Substitutions in a nanobody against a RelE/StbE family toxin

The target is a RelE/StbE family addiction module toxin from Clostridia.

Target sequence: MPNIIYTKKAKKSIQSLDIGVKDRVKDGIEKIPFGDIKKLQGYSNLYRLRIGDYRVIYQIEHDTIVIDAVLPRGEAYKGL

Starting nanobody, numbered sequentially along the chain: QVQLVESGGGLVQPGGSLRLSCAASGFTFDSSDMLVLGWFRQAPGQGLEAVAAIISKINFIYYADSVKGRFTISRDNSKNTLYLQMNSLRAEDTAVYYCAAQRIGYDDDSPYEAYWGQGTLVTVSS

All structures and binding effects described here are predicted by computation, and none has been measured.

The first design carries Ser110Arg/Pro111Ala in CDR3, and predicted binding is sharply reduced. Both original residues sit at the edge of target Lys38, and the variant has no reliable modelled placement. An arginine beside that lysine may cause repulsion, and losing proline may loosen the loop, but the two effects are not separated. The starting nanobody remains the working design.

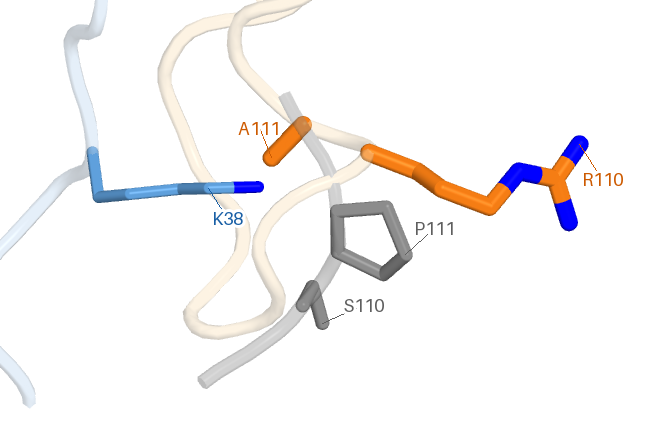
Ser110Arg/Pro111Ala is laid onto the earlier pose beside target Lys38, with old side chains gray, new ones orange and the target's blue. The close-ups each come from a single predicted structure, whose polar contacts are dashed; some don't hold up in repeat predictions, and the text doesn't count them.

Val36Ser, in CDR1, is disfavored by the calculation. The valine rests against target Pro33 and Phe34, whereas the serine variant cannot be placed with confidence. In these surroundings, a smaller, polar side chain probably gives up nonpolar contact without enough in return.

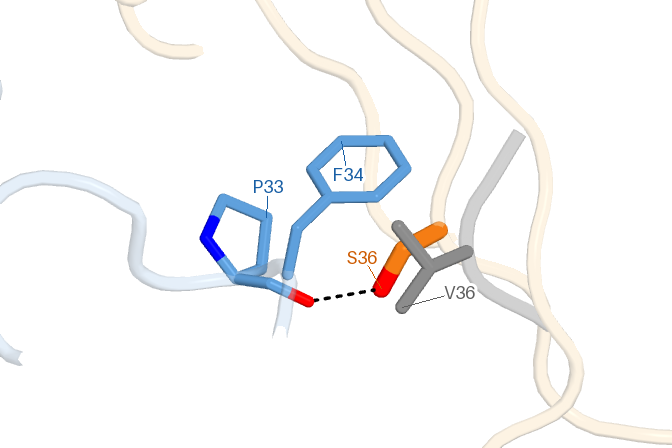
Val36Ser is shown with target Pro33 and Phe34.

With Tyr62Ile/Ile104Asp, the nanobody is expected to be a weaker binder. Tyr62 in CDR2 covers target Met1, Pro2 and Pro33, while Ile104 in CDR3 lies along target Ile37, Lys38 and Lys39. The new contacts are uncertain. Either removing the broad ring or putting a charge in a packing position could be responsible.

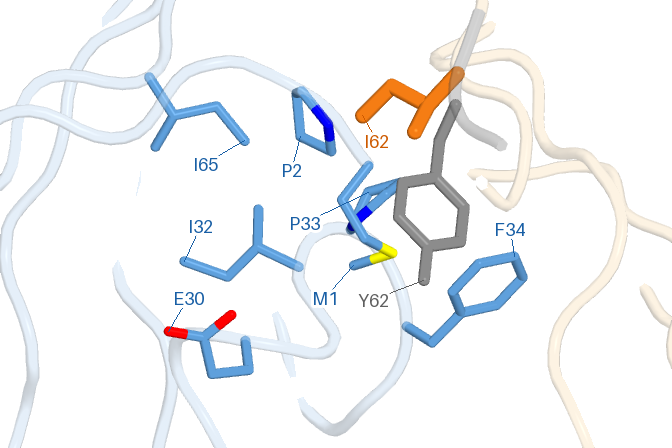
Tyr62Ile is shown near target Met1, Pro2 and Pro33.

Gly38His/Ile104Val greatly reduces predicted binding. Gly38 in CDR1 just reaches target Phe34, so there may be little room for histidine, and valine shortens the side chain lying along target residues 37 to 39. No dependable complex emerges to distinguish these explanations.

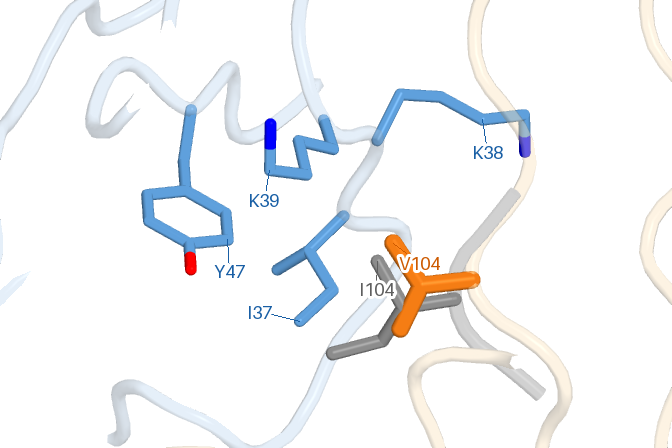
Ile104Val is shown with target Ile37, Lys38, Lys39 and Tyr47.

Ile58Val, in CDR2, leaves predicted binding essentially unchanged. Isoleucine leans on target Ile60, while valine only grazes target Tyr47. The Ile60 contact therefore seems to contribute little, but the substitution offers no gain and is not kept.

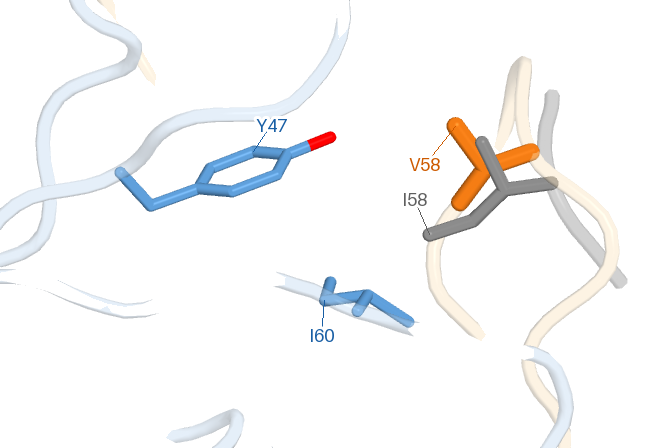
Ile58Val is shown with target Tyr47 and Ile60.

The calculation neither favors nor disfavors Met34Lys/Ser56Thr. Met34 in CDR1 lies against target Lys39 and Tyr47, which lysine only brushes. Position 56 in CDR2 makes no lasting contact with either side chain. The methionine's packing appears dispensable, and the working design is still the starting sequence.

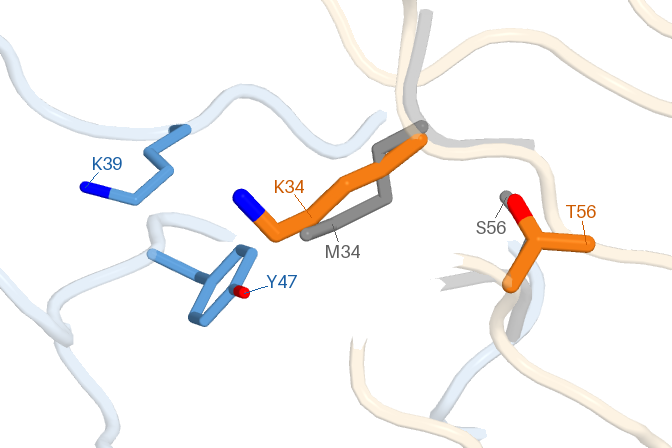
Met34Lys/Ser56Thr is shown with target Lys39 and Tyr47.

Asn59Asp/Gly105Leu/Ala114Ile improves predicted binding. Asp59 in CDR2 and Ile114 in CDR3 make light contact with target His62 and Phe34, respectively, where their predecessors had no steady partner. Leu105 keeps the glycine's main-chain hydrogen bond to target Lys39. Nearby in CDR3, Tyr106 gains contact with target Leu40, Asp107 meets target Arg48, and Asp108 forms a salt bridge with target Lys38. Replacing a flexible glycine may help settle the loop, although no single substitution can be credited. All three enter the working design.

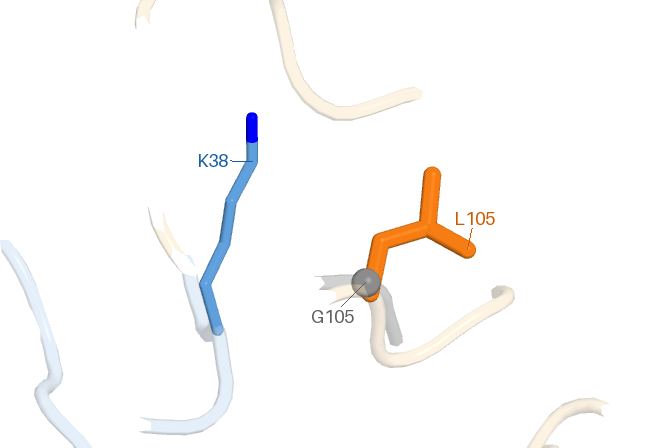
Gly105Leu is shown beside target Lys38.

Ile58Tyr/Tyr62Ile/Ile104Lys is strongly disfavored by the calculation. In the working design, Tyr62 hydrogen bonds to the backbone of target Met1, which an isoleucine side chain cannot do. Lys104 would bring positive charge close to target Lys38 and Lys39, and Tyr58 would add bulk beside target Ile60. These remain possibilities, since the variant has no trustworthy pose.

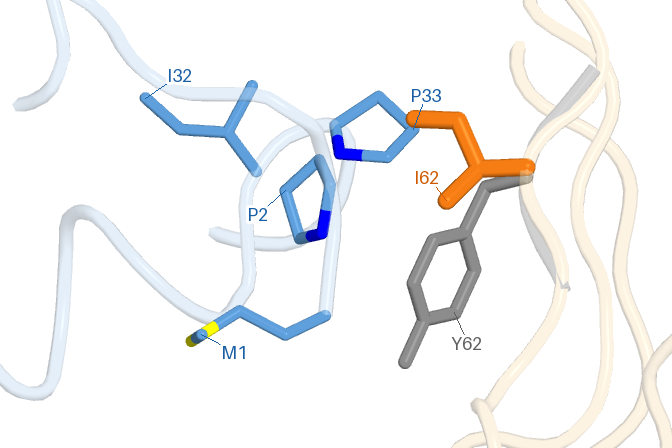
Tyr62Ile is laid onto the earlier pose near target Met1, Pro2, Ile32 and Pro33.

A design with Met34Tyr/Phe60Arg/Ser110Thr is expected to be a much weaker binder. Phe60 in CDR2 normally nestles among target Pro33, Ile60, Asp63 and Ile65, a largely nonpolar site that probably suits arginine poorly. However, the other substitutions alter residues touching target Tyr47 and Lys38, and the new arrangement is unresolved.

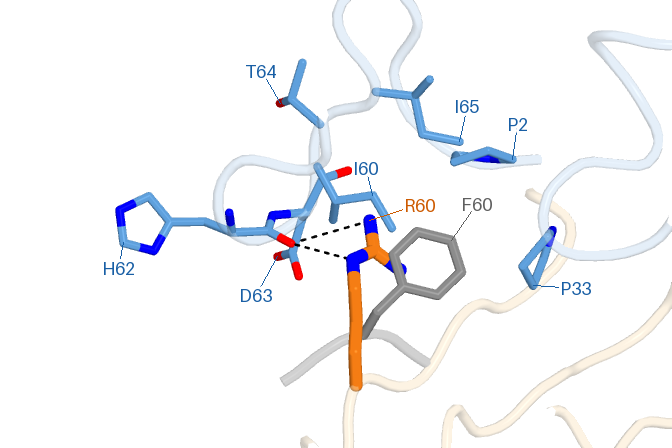
Phe60Arg is shown among target Pro33, Ile60, Asp63 and Ile65.

For Ser32Pro/Ser110Thr, predicted binding is about the same. Position 32 in CDR1 has no steady target contact before or after. Ser110 hydrogen bonds to target Lys38 through both backbone and side chain, and threonine retains only the backbone bond. The side-chain bond thus looks expendable. Neither substitution is carried forward.

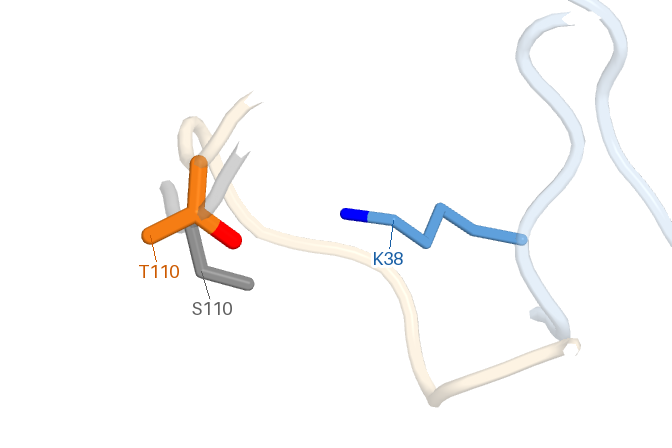
Ser110Thr is shown beside target Lys38.

Met34Gln greatly improves predicted binding. Methionine simply rests against target Tyr47, whereas glutamine keeps that contact and adds a hydrogen bond to it. An amide on a side chain of similar length plausibly suits tyrosine, which offers both a ring and a polar hydroxyl. Elsewhere, binder Gln102 gains contact with target Phe34, while binder Asp107 loses a salt bridge to target Arg55. Gln34 joins the working design.

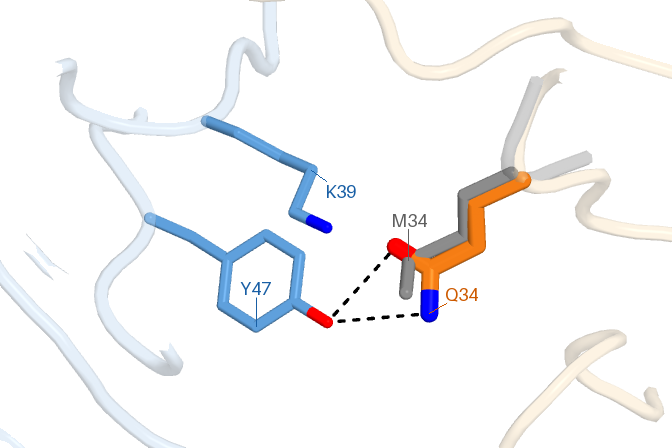
Met34Gln is shown with target Lys39 and Tyr47.

The calculation strongly disfavors Gln34Lys/Val36Thr/Ser110Thr. The design removes the amide bonded to target Tyr47 and puts a hydroxyl beside target Pro33 and Phe34, and it yields no convincing complex. Since Ser110Thr was tolerated earlier, the CDR1 substitutions are the likelier causes.

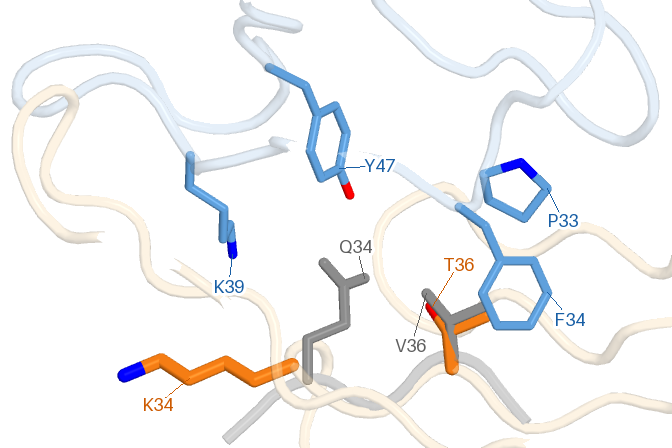
Gln34Lys/Val36Thr is laid onto the earlier pose with target Pro33, Phe34, Lys39 and Tyr47.

Val36Ile/Phe60Tyr reduces predicted binding. Although larger than valine, Ile36 makes only glancing contact with target Pro33 and Phe34, while Tyr60 keeps the phenylalanine's partners. Target Phe34 trades contact with binder Ala100 and Gln102 for Ala50 and Ala53, and binder Tyr62 loses its hydrogen bond to target Met1. The added bulk may shift how the nanobody sits.

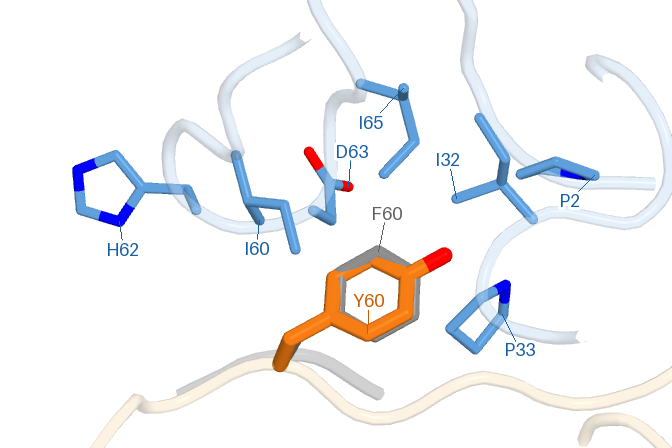
Phe60Tyr is shown among target Pro33, Ile60, Asp63 and Ile65.

Phe60His/Asp108Gln/Tyr112Lys gives a much weaker predicted binder. Histidine makes the ring at position 60 more polar, glutamine cannot preserve the salt bridge to target Lys38, and lysine replaces a CDR3 ring lying over target Gly35 and Asp36. Any of these could matter, and the model does not settle on a placement.

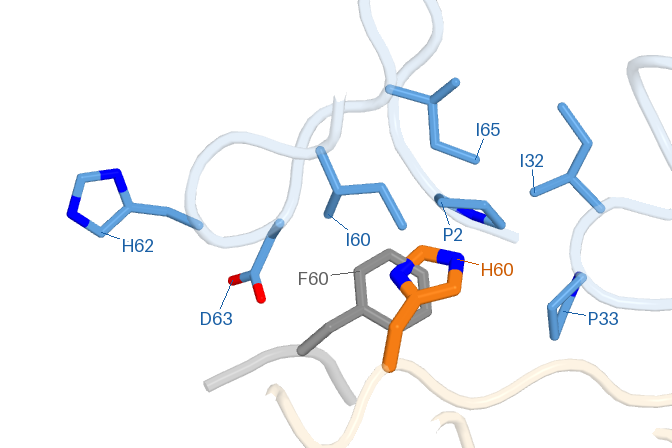
Phe60His is shown among target Pro33, Ile60, Asp63 and Ile65.

With Ile58Val/Phe60Leu/Ile104Leu, predicted binding is greatly reduced. Val58 loses target Ile60, Leu104 loses target Lys38, and Leu60 retains only target Asp63, giving up its nonpolar partners. The bond from binder Tyr62 to target Met1 also disappears. Ile58Val alone was neutral earlier, which points toward the two leucines and suggests that shape matters here as well as hydrophobicity.

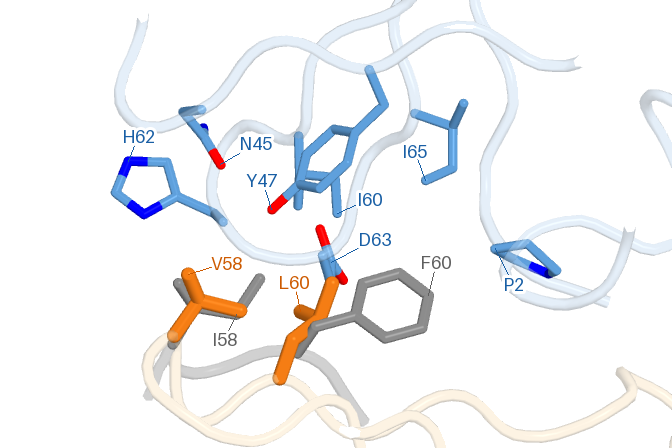
Ile58Val/Phe60Leu is shown with target Tyr47, Ile60, Asp63 and Ile65.

Val36Ser/Ala53Lys is favored by the calculation. Ser36 preserves the valine's contacts with target Pro33 and Phe34 and adds a hydrogen bond to the Pro33 backbone. In CDR2, Ala53 scarcely reached target Phe34, but lysine stretches across Pro33 and Phe34 to bond with the backbone of target Glu30 and Ile32. Binder Ile61 also gains a backbone hydrogen bond to target Asp63. Val36Ser alone was disfavored in the starting sequence, so its effect appears to depend on context: the lysine may supply packing that serine lacks, or the substitutions adopted since may help. The pair becomes part of the working design.

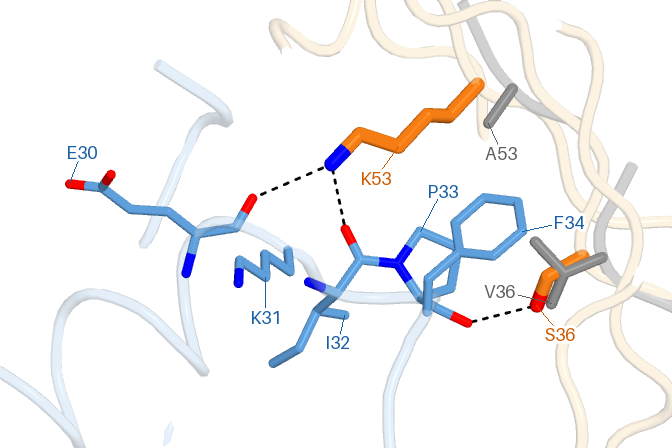
Val36Ser/Ala53Lys is shown with target Glu30, Ile32, Pro33 and Phe34.

Asp59Phe sharply reduces predicted binding. Aspartate lightly touches target His62 and Asp63, while phenylalanine finds no steady partner. Farther away, binder Gln34 loses its hold on target Tyr47, and binder Ser36 loses its hydrogen bond to target Pro33. The local contacts do not explain so large an effect, and aspartate may instead support the shape of CDR2.

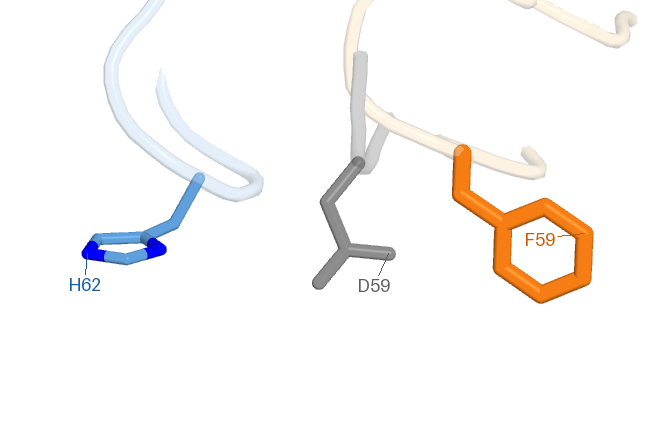
Asp59Phe is shown beside target His62.

Gln34Tyr/Asp59Tyr is expected to bind much more weakly. Tyr34 lies against target Lys39 in place of the glutamine's bond to target Tyr47, and Tyr59 only skims target His62. Binder Ile61 loses its bond to target Asp63, and binder Ile104 its contact with target Lys39. Both rings may be poor fits, though their effects are not separated.

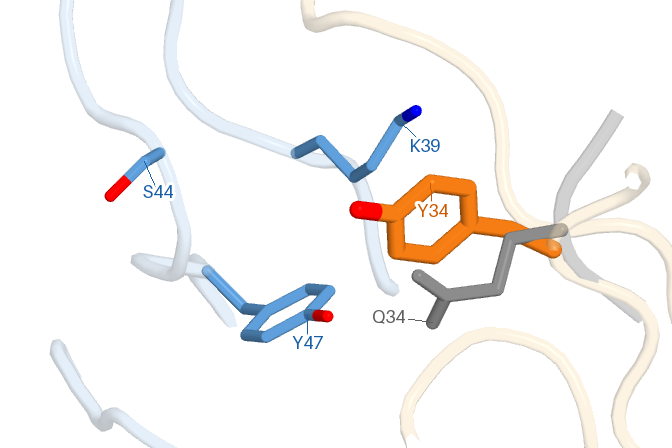
Gln34Tyr is shown with target Lys39, Ser44 and Tyr47.

The best design overall carries Met34Gln/Val36Ser/Ala53Lys/Asn59Asp/Gly105Leu/Ala114Ile. Its interface is modelled with confidence, and its predicted binding is greatly improved over the start.

Its sequence is: QVQLVESGGGLVQPGGSLRLSCAASGFTFDSSDQLSLGWFRQAPGQGLEAVAKIISKIDFIYYADSVKGRFTISRDNSKNTLYLQMNSLRAEDTAVYYCAAQRILYDDDSPYEIYWGQGTLVTVSS

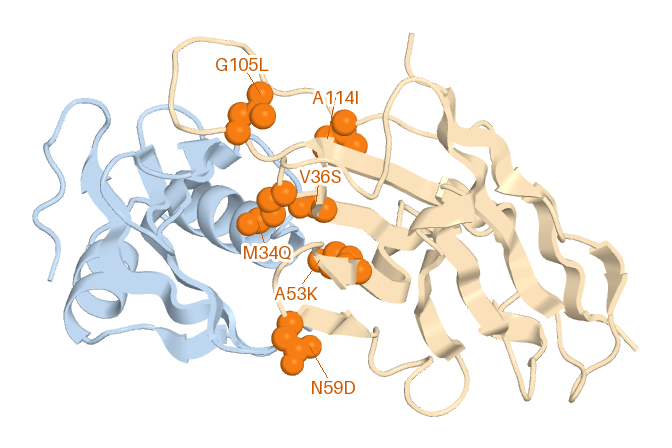
The whole final complex is shown with the target pale blue, the binder pale orange and the side chains that differ from the start as orange spheres.

Against this target, the predictions favor a binder that covers target Pro33 and Phe34 while hydrogen bonding to the nearby backbone. Binder Ser36 and Lys53 do both as a pair, with further packing from Phe40, Ile55, Ala100, Gln102 and Ile114. The clearest single gain comes from glutamine at binder position 34, facing target Tyr47.

In CDR2, the favored designs keep Phe60 against target Pro33, Ile60 and Ile65, and Tyr62 at the target's N terminus. In CDR3, they keep nonpolar Ile104 along target residues 37 to 39, main-chain bonds from Leu105 and Asp107 to target Lys39, and acidic Asp107 and Asp108 opposite target Arg48 and Lys38. Support for these choices comes from modelled contacts and combined substitutions, so their individual weights are uncertain.

The predictions argue against an aromatic ring in place of binder Asp59, and against serine at position 36 as a lone change to the starting sequence. Every design that replaces binder Gln34, Phe60, Tyr62 or Ile104 is also disfavored, always alongside other substitutions, and even chemically similar replacements offer no assurance of preserving the modelled fit.